# A minibinder along a strand edge of a molybdate transport regulator

The surface covered by this binder was the edge of a β-strand and the largely hydrophobic helical face beside it. It belonged to the molybdate transport system regulatory protein from Hydrogenothermaceae, of which the sequence below may be a single domain.

Target sequence: MRYKIKFKVWLEKDKDIIMGLGRDKLLREIDKQGSISKAAKEVGMSYKKAWSFIKTMEKRLGIKLIETKRGGKGGGGAYLTDDAKRLLKDFEKITDAFERLTRELSKDE

Starting minibinder, 65 residues: LKGKAEIEIKRKRRRPPEPDGLVIKIRKKGVEVRGKEVILTIIIENVKNEELANRVVRKVYELAQ

The predicted pose of the binder on its target:
């Protein structure tokens, strides 16, 4: 069996991780489900940890990433701001480039 | 603006019969995101030899341009 090349990519500011290492997966899941609680559960982290990730990213980048709405018919929700969607898309361009690079360099295909 | 990258390549020893591999850690300062300067960190593992590692490093530099 041949080992595949693996990668991890993340962004840091002021000693804090502000994108990657689960933060991208969390944001994608919030966008998909409209709920921080459901997204945190899906990605295997506590609600408190999910909020801590979001607040750290917002503080270090100086932008708002999540907007919440109070409950109504169908319940309350959360969704990504336009800044969050752009940040996530920009980061995904980087990870997509490395996914292609590592696949190209792998002999298993 | 385009800061330089710090690059570290280490051999990852494994127990036989598994082959050894290289781990490349790249830390590039001066990357700008949303008007803020950030550090891009990349770890690439299971690189089989130095020829491949050099190609990976070169590609990372190209992507960071």
């Amino acid at each position: 069996m041949r080992y595949k090349i693996k990668f991890k990519v993340w962004l840091e500011k002021d000693k804090d991780i502000i994108m990657g290492l689960g933060r991208d997966k969390l944001l994608r899941e919030i966008d998909k489900q409209g709920s921080i609680s459901k997204a945190a559960k899906e990605v295997g982290m506590s609600y408190k940890k999910a909020w801590s990730f979001i607040k750290t990213m917002e503080k270090r980048l100086g932008i708002k990433l999540i907007e919440t709405k109070r409950g109504g018919k169908g319940g309350g929700g959360a969704y990504l701001t336009d800044d969050a969607k752009r940040l996530l898309k920009d980061f995904e361009k980087i990870t997509d480039a490395f996914e292609r690079l590592t696949r190209e360099l792998s002999k298993d295909e | 603006l385009k800061g330089k990258a710090e690059i570290e390549i280490k051999r990852k020893r494994r127990r036989p019969p598994e082959p050894d591999g290289l781990v490349i850690k790249i830390r590039k300062k001066g990357v700008e995101v949303r008007g803020k300067e950030v550090i891009l960190t990349i770890i690439i593992e299971n690189v089989k030899n130095e020829e491949l590692a050099n190609r990976v490093v070169r590609k990372v530099y190209e992507l960071a341009q």

Binding was never measured, and all structures and outcomes here were computed predictions. Each step was compared with its parent, the best design up to that point.

## 1. R34A+L40A

R34A+L40A scored above the starting design and became the parent. In the loop before the binder's third strand, R34 had formed a salt bridge with target D90 but sat near the like charge of R86. Alanine instead rested on target L87 and hydrogen-bonded to D90 through its backbone, while binder V33 settled against target L11, L87 and D90. On the strand itself, L40A gave up most of its contact with target L11. Relief of repulsion and crowding in the loop may have helped, though neither change was tested alone.

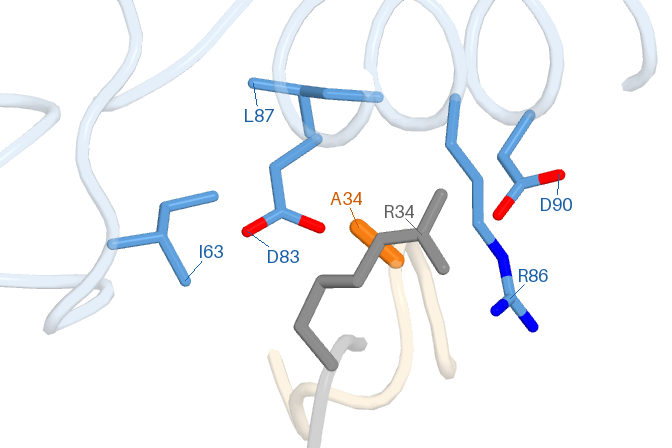
R34A near target R86, L87 and D90, with the old side chain gray, the new one orange and target residues blue. These views use one predicted model apiece and draw its polar contacts as dashes; the description keeps to bonds found in a majority of the models.

## 2. E18K+E37P+A40M+I42Q

E18K+E37P+A40M+I42Q was predicted to be deleterious. Binder K18 lost the glutamate's hydrogen bond to target Y3, and P37 lost a backbone bond to target K13. M40 reached target V9, L11 and I94, while Q42 put a polar amide against target V9 and F98. The lost bonds and the cost of burying that amide plausibly outweighed any extra packing.

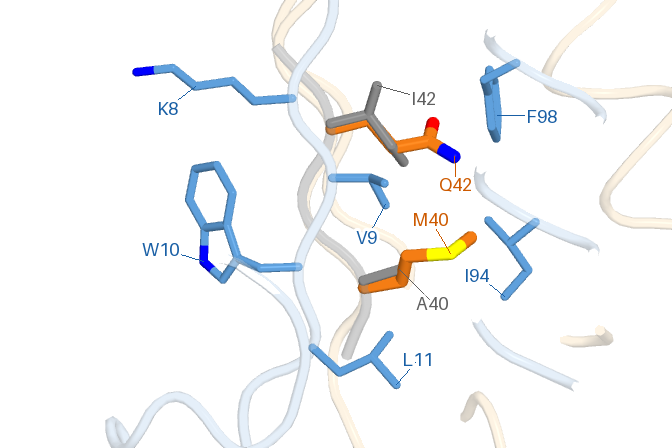
I42Q and A40M beside target V9, L11, I94 and F98.

## 3. R27Y+V33K

R27Y+V33K, both in the binder's second strand, scored far below the parent. The variant could not be placed reliably, so only the old contacts offered clues. Binder R27 had paired with target E12, which tyrosine could not do by charge, and V33 had lain against target L11 and L87, probably poor company for a lysine.

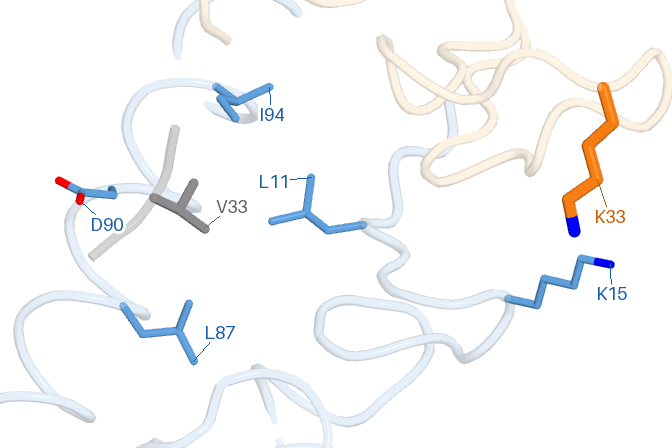
V33K, overlaid on the parent's pose, near target L11, L87 and D90.

## 4. R14G+G21T+I39L+I42V

R14G+G21T+I39L+I42V was predicted to be beneficial and was carried forward. Binder L39 kept the backbone pairing with target E12 and added packing against it, while the smaller V42 still reached target V9 and F98. G14 gave up the arginine's contact with target Y3, and position 21 had no lasting contact before or after. Elsewhere, binder K48 and L52 picked up Y3. No single change could be given the credit.

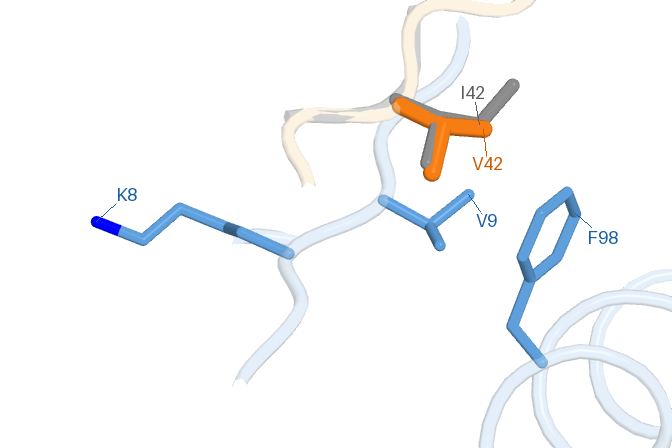
I42V beside target K8, V9 and F98.

## 5. A34G+R55A

The A34G+R55A variant was expected to be a weaker binder than the new parent. Glycine let go of target R86, L87 and D90, and neighbouring V33 came off target L11 and D90. In the binder's helix, A55 still touched target L105, as the arginine had. That suggested a loosened loop as the likelier cause.

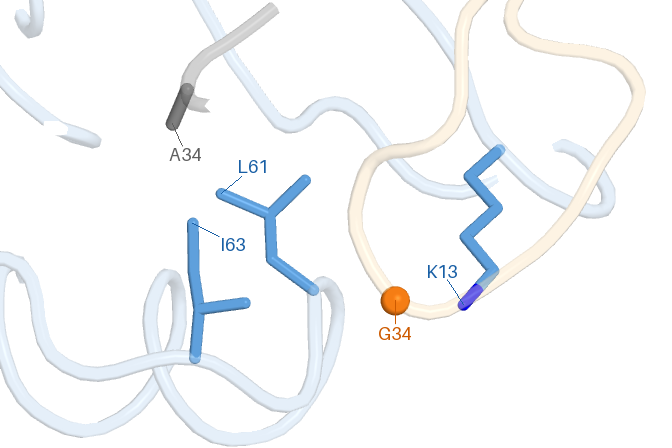
A34G near target K13, L61 and I63, with the parent overlaid on the new pose.

## 6. K36L

K36L alone scored far below the parent. At the start of the binder's third strand, lysine had leaned on target L61, whereas leucine lay against target K13. The binder shifted, and its residues 33 and 34 lost packing on target L11, R86 and L87. The long, flexible lysine may have helped seat this end of the strand.

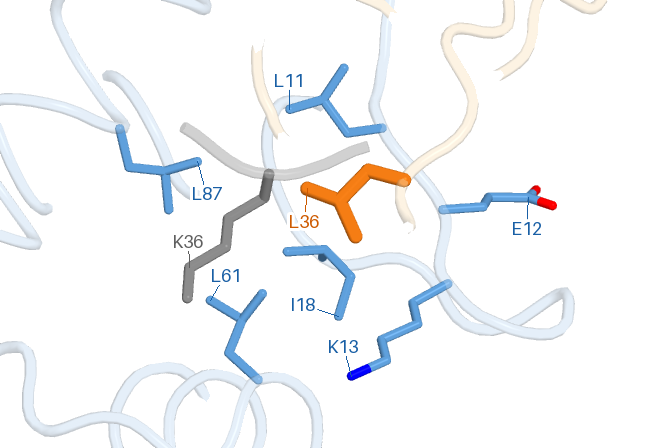
K36L near target K13, L61 and L87, with the parent overlaid on the new pose.

## 7. V33A+N46L+L52F+R55K

V33A+N46L+L52F+R55K was predicted to be strongly deleterious. Binder A33 no longer reached target L11, L87 or D90, and L46 lacked the amide that had bonded to the backbone of target K4. In the helix, F52 kept the leucine's partners, but K55 only grazed target L105. The penalty probably reflected losses at both ends of the interface.

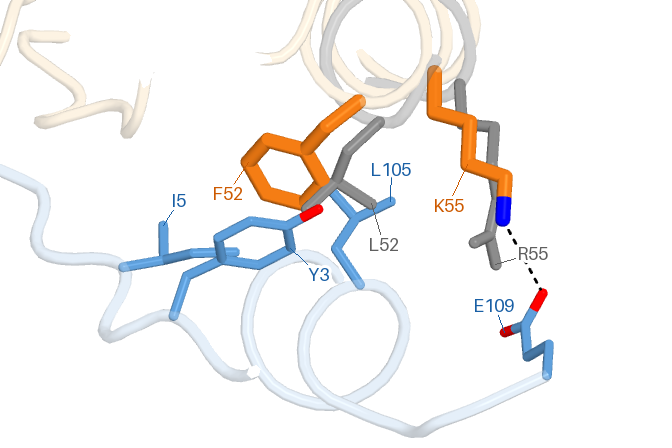
L52F and R55K beside target Y3, I5 and L105.

## 8. G35Y+V38R+V42I+L52V

A much weaker binder was expected from G35Y+V38R+V42I+L52V. Y35 found target L61 and L87, but the binder moved and V33 left its patch. R38 lost the valine's close fit against target L11 and K13, V52 merely brushed target I5 and L105, and I42 kept the same partners. Added bulk around the loop may have forced the shift.

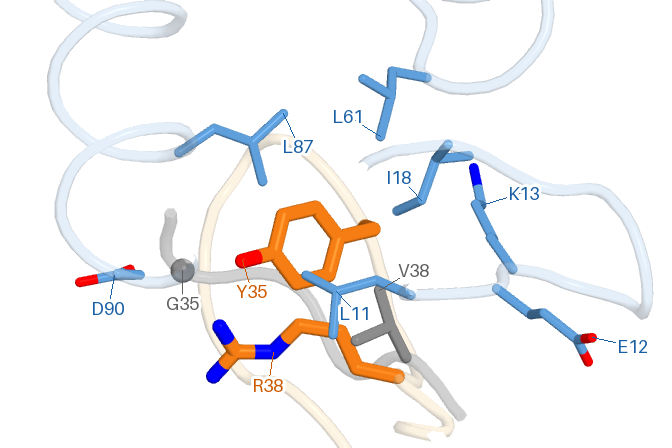
V38R and G35Y among target L11, K13, L61 and L87.

## 9. L52I

L52I scored below the parent. This helix residue still met target I5 and L105 but no longer Y3, and the distant binder A34 lost its packing on target R86 and L87. Branching at the β-carbon generally suits a helix less well, although the local contacts did not clearly explain the result.

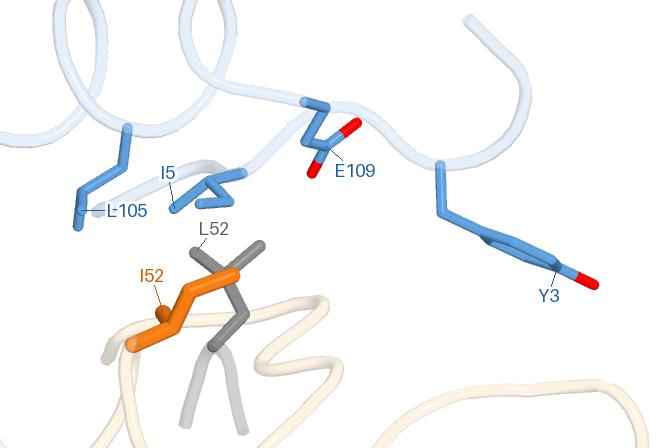
L52I beside target Y3, I5 and L105.

## 10. R27H

R27H was predicted to be strongly deleterious. Histidine, shorter and mostly uncharged, lost the salt bridge to target E12 and found no other partner. Binder E37 also lost its backbone bond to target K13. As with R27Y, the result was consistent with a long, positive side chain helping to hold the binder in place.

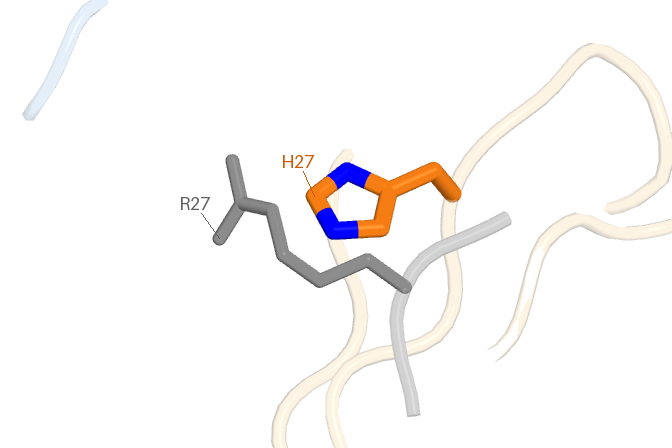
R27H with the parent overlaid on the new pose and no target residue near enough to draw.

## 11. A34W+T41V

A34W+T41V scored far below the parent. The tryptophan engaged target L11, L87 and D90, but binder V33 lost L87 and D90, as though displaced by the ring, and E37 lost its bond to target K13. V41 preserved the backbone pairing with target W10. The loop seemed the likelier problem, though the pair was never separated.

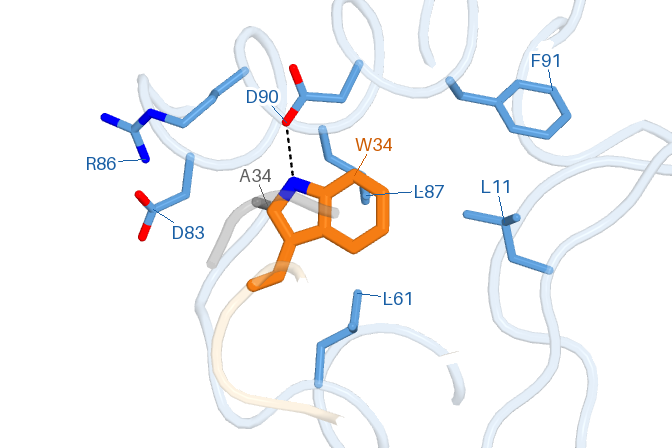
A34W among target L11, R86, L87 and D90.

## 12. A34S+I43L

A34S+I43L was expected to give a weaker binder. L43 behaved like the isoleucine, pairing with the backbone of target K8 and lying on W10. Serine, however, made no persistent contact, and binder V33 slipped off target L11 and D90. Even a small polar group may have been unwelcome at position 34.

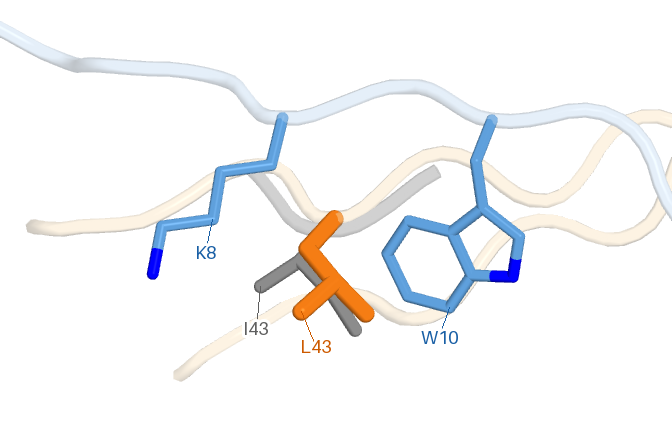
I43L beside target K8 and W10.

## 13. A34R+E37I+A40L+V42I

A34R+E37I+A40L+V42I, largely a return to starting residues, scored below the parent. R34 formed a salt bridge with target D83 but again approached R86, and I37 lost the backbone bond to target K13. L40 regained target L11, while I42 stayed on V9 and F98. Binder V33 lost target L87 and D90, again suggesting that a large neighbour unsettled it.

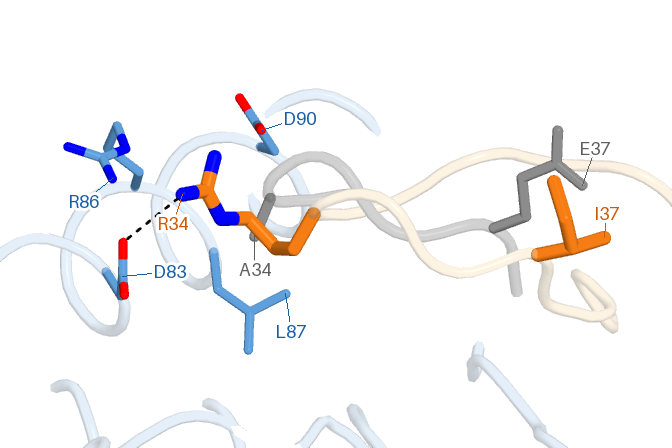
A34R and E37I, shown with target D83, R86, L87 and D90.

## 14. K36W+K59V

K36W+K59V was predicted to be strongly deleterious. No trustworthy arrangement of the complex emerged. In the parent, binder K36 had rested on target L61, and K59 in the helix on target L101. The K36L result cast suspicion on position 36, without clearing K59V.

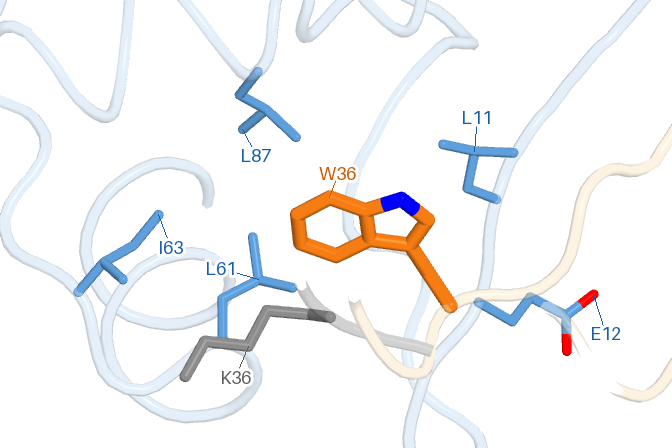
K36W, overlaid on the parent's pose, near target L61, I63 and L87.

## 15. A40L+L52V

A40L+L52V was predicted to be neutral, and the parent was retained. Binder L40 gained packing against target L11 and I94, while V52 lost target Y3 and L105 and only skimmed I5. A gain on the strand may have offset a loss on the helix, so alanine was not necessarily the better residue at 40.

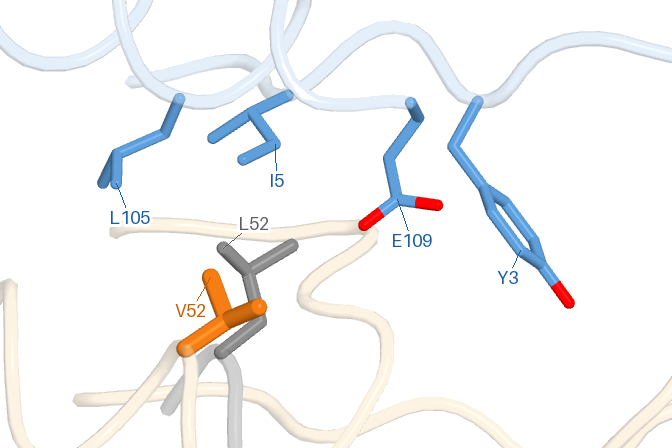
L52V beside target Y3, I5 and L105.

## 16. K28I

K28I scored above the parent and replaced it. This second-strand lysine had made no lasting target contact, and isoleucine only lightly touched target F98. Elsewhere, binder L1 gained target I94 and T41 hydrogen-bonded to target E12. With so little direct contact, the benefit may have come from removing a charge near the hydrophobic face or from steadying the binder's sheet.

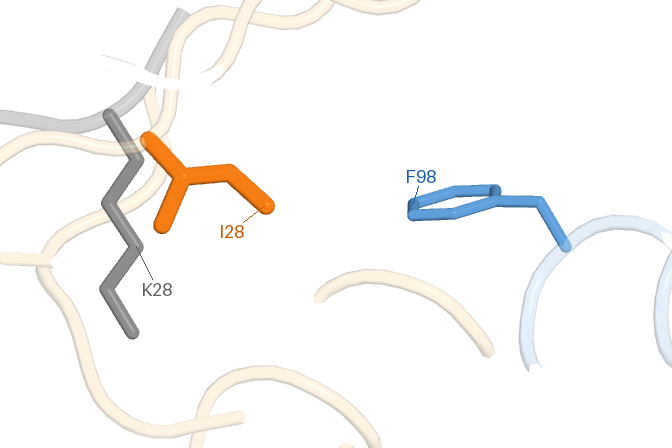
K28I near target F98.

## 17. V33W+V42E

V33W+V42E was expected to be a far weaker binder than its parent. W33 kept only target L87, E42 abandoned target V9 and F98, and the binder shifted, breaking the backbone bond from A34 to target D90. An oversized ring and a charge facing a nonpolar surface were both plausible causes.

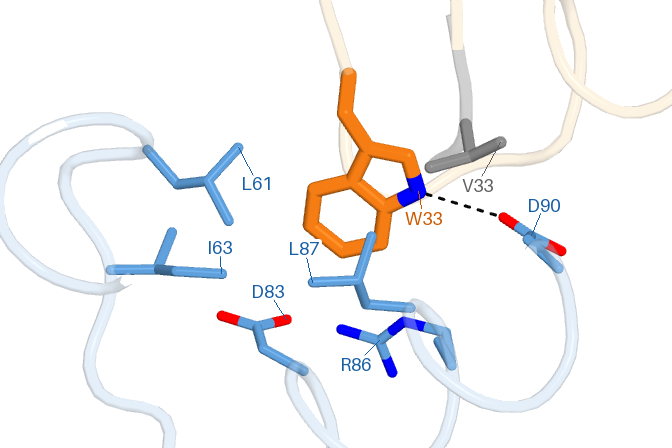
V33W near target R86, L87 and D90, with the parent overlaid on the new pose.

## 18. V42W

V42W scored below the parent. Tryptophan kept the valine's contacts with target V9 and F98 and added I94, while binder N46 lost its packing on target Y3. The wider reach brought no benefit, perhaps because the ring was too bulky to sit comfortably beside the paired strands.

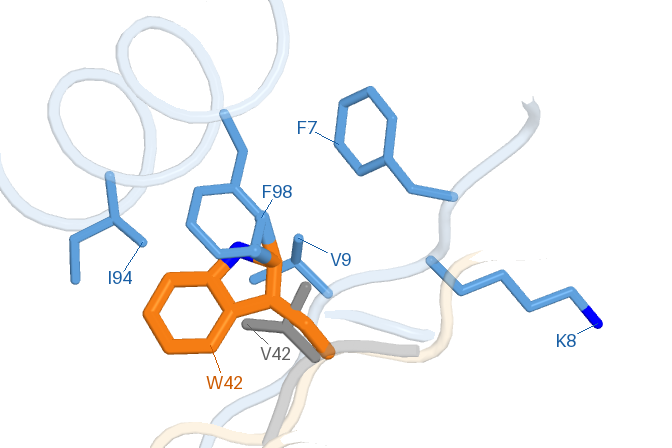
V42W among target V9, I94 and F98.

## The best design and what the target wanted

The best design came from step 16 and scored far above the start. It carried R14G+G21T+K28I+R34A+I39L+L40A+I42V.

Final sequence: LKGKAEIEIKRKRGRPPEPDTLVIKIRIKGVEVAGKEVLATVIIENVKNEELANRVVRKVYELAQ

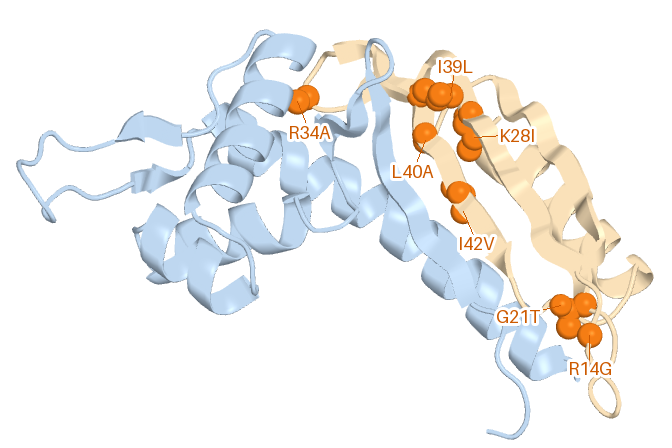
The final complex, with the target pale blue, the binder pale orange and side chains that differ from the start as orange spheres.

The predictions favored a binder strand paired along the target's edge, with backbone bonds from L39, T41, I43 and E45 to target E12, W10, K8 and K6, respectively. Beside it, they favored a modest hydrophobic residue at binder position 42, against target V9 and F98, and isoleucine over lysine at 28. The binder's helix covered target A97, F98, L101 and L105 through L52, R55, V56, K59 and L63, with leucine preferred to isoleucine at 52.

Around the loop, the favored arrangement was valine at 33 against target L11 and L87, alanine at 34, and lysine at 36 on target L61. Arginine at 27 was also worth keeping, although its salt bridge to target E12 was not evident in the final model.

The choices to avoid, often judged from combined changes, were bulky, polar or glycine replacements at 34, a different size or charge at 33, hydrophobic replacements at 36, and polar, charged or very large side chains at 42.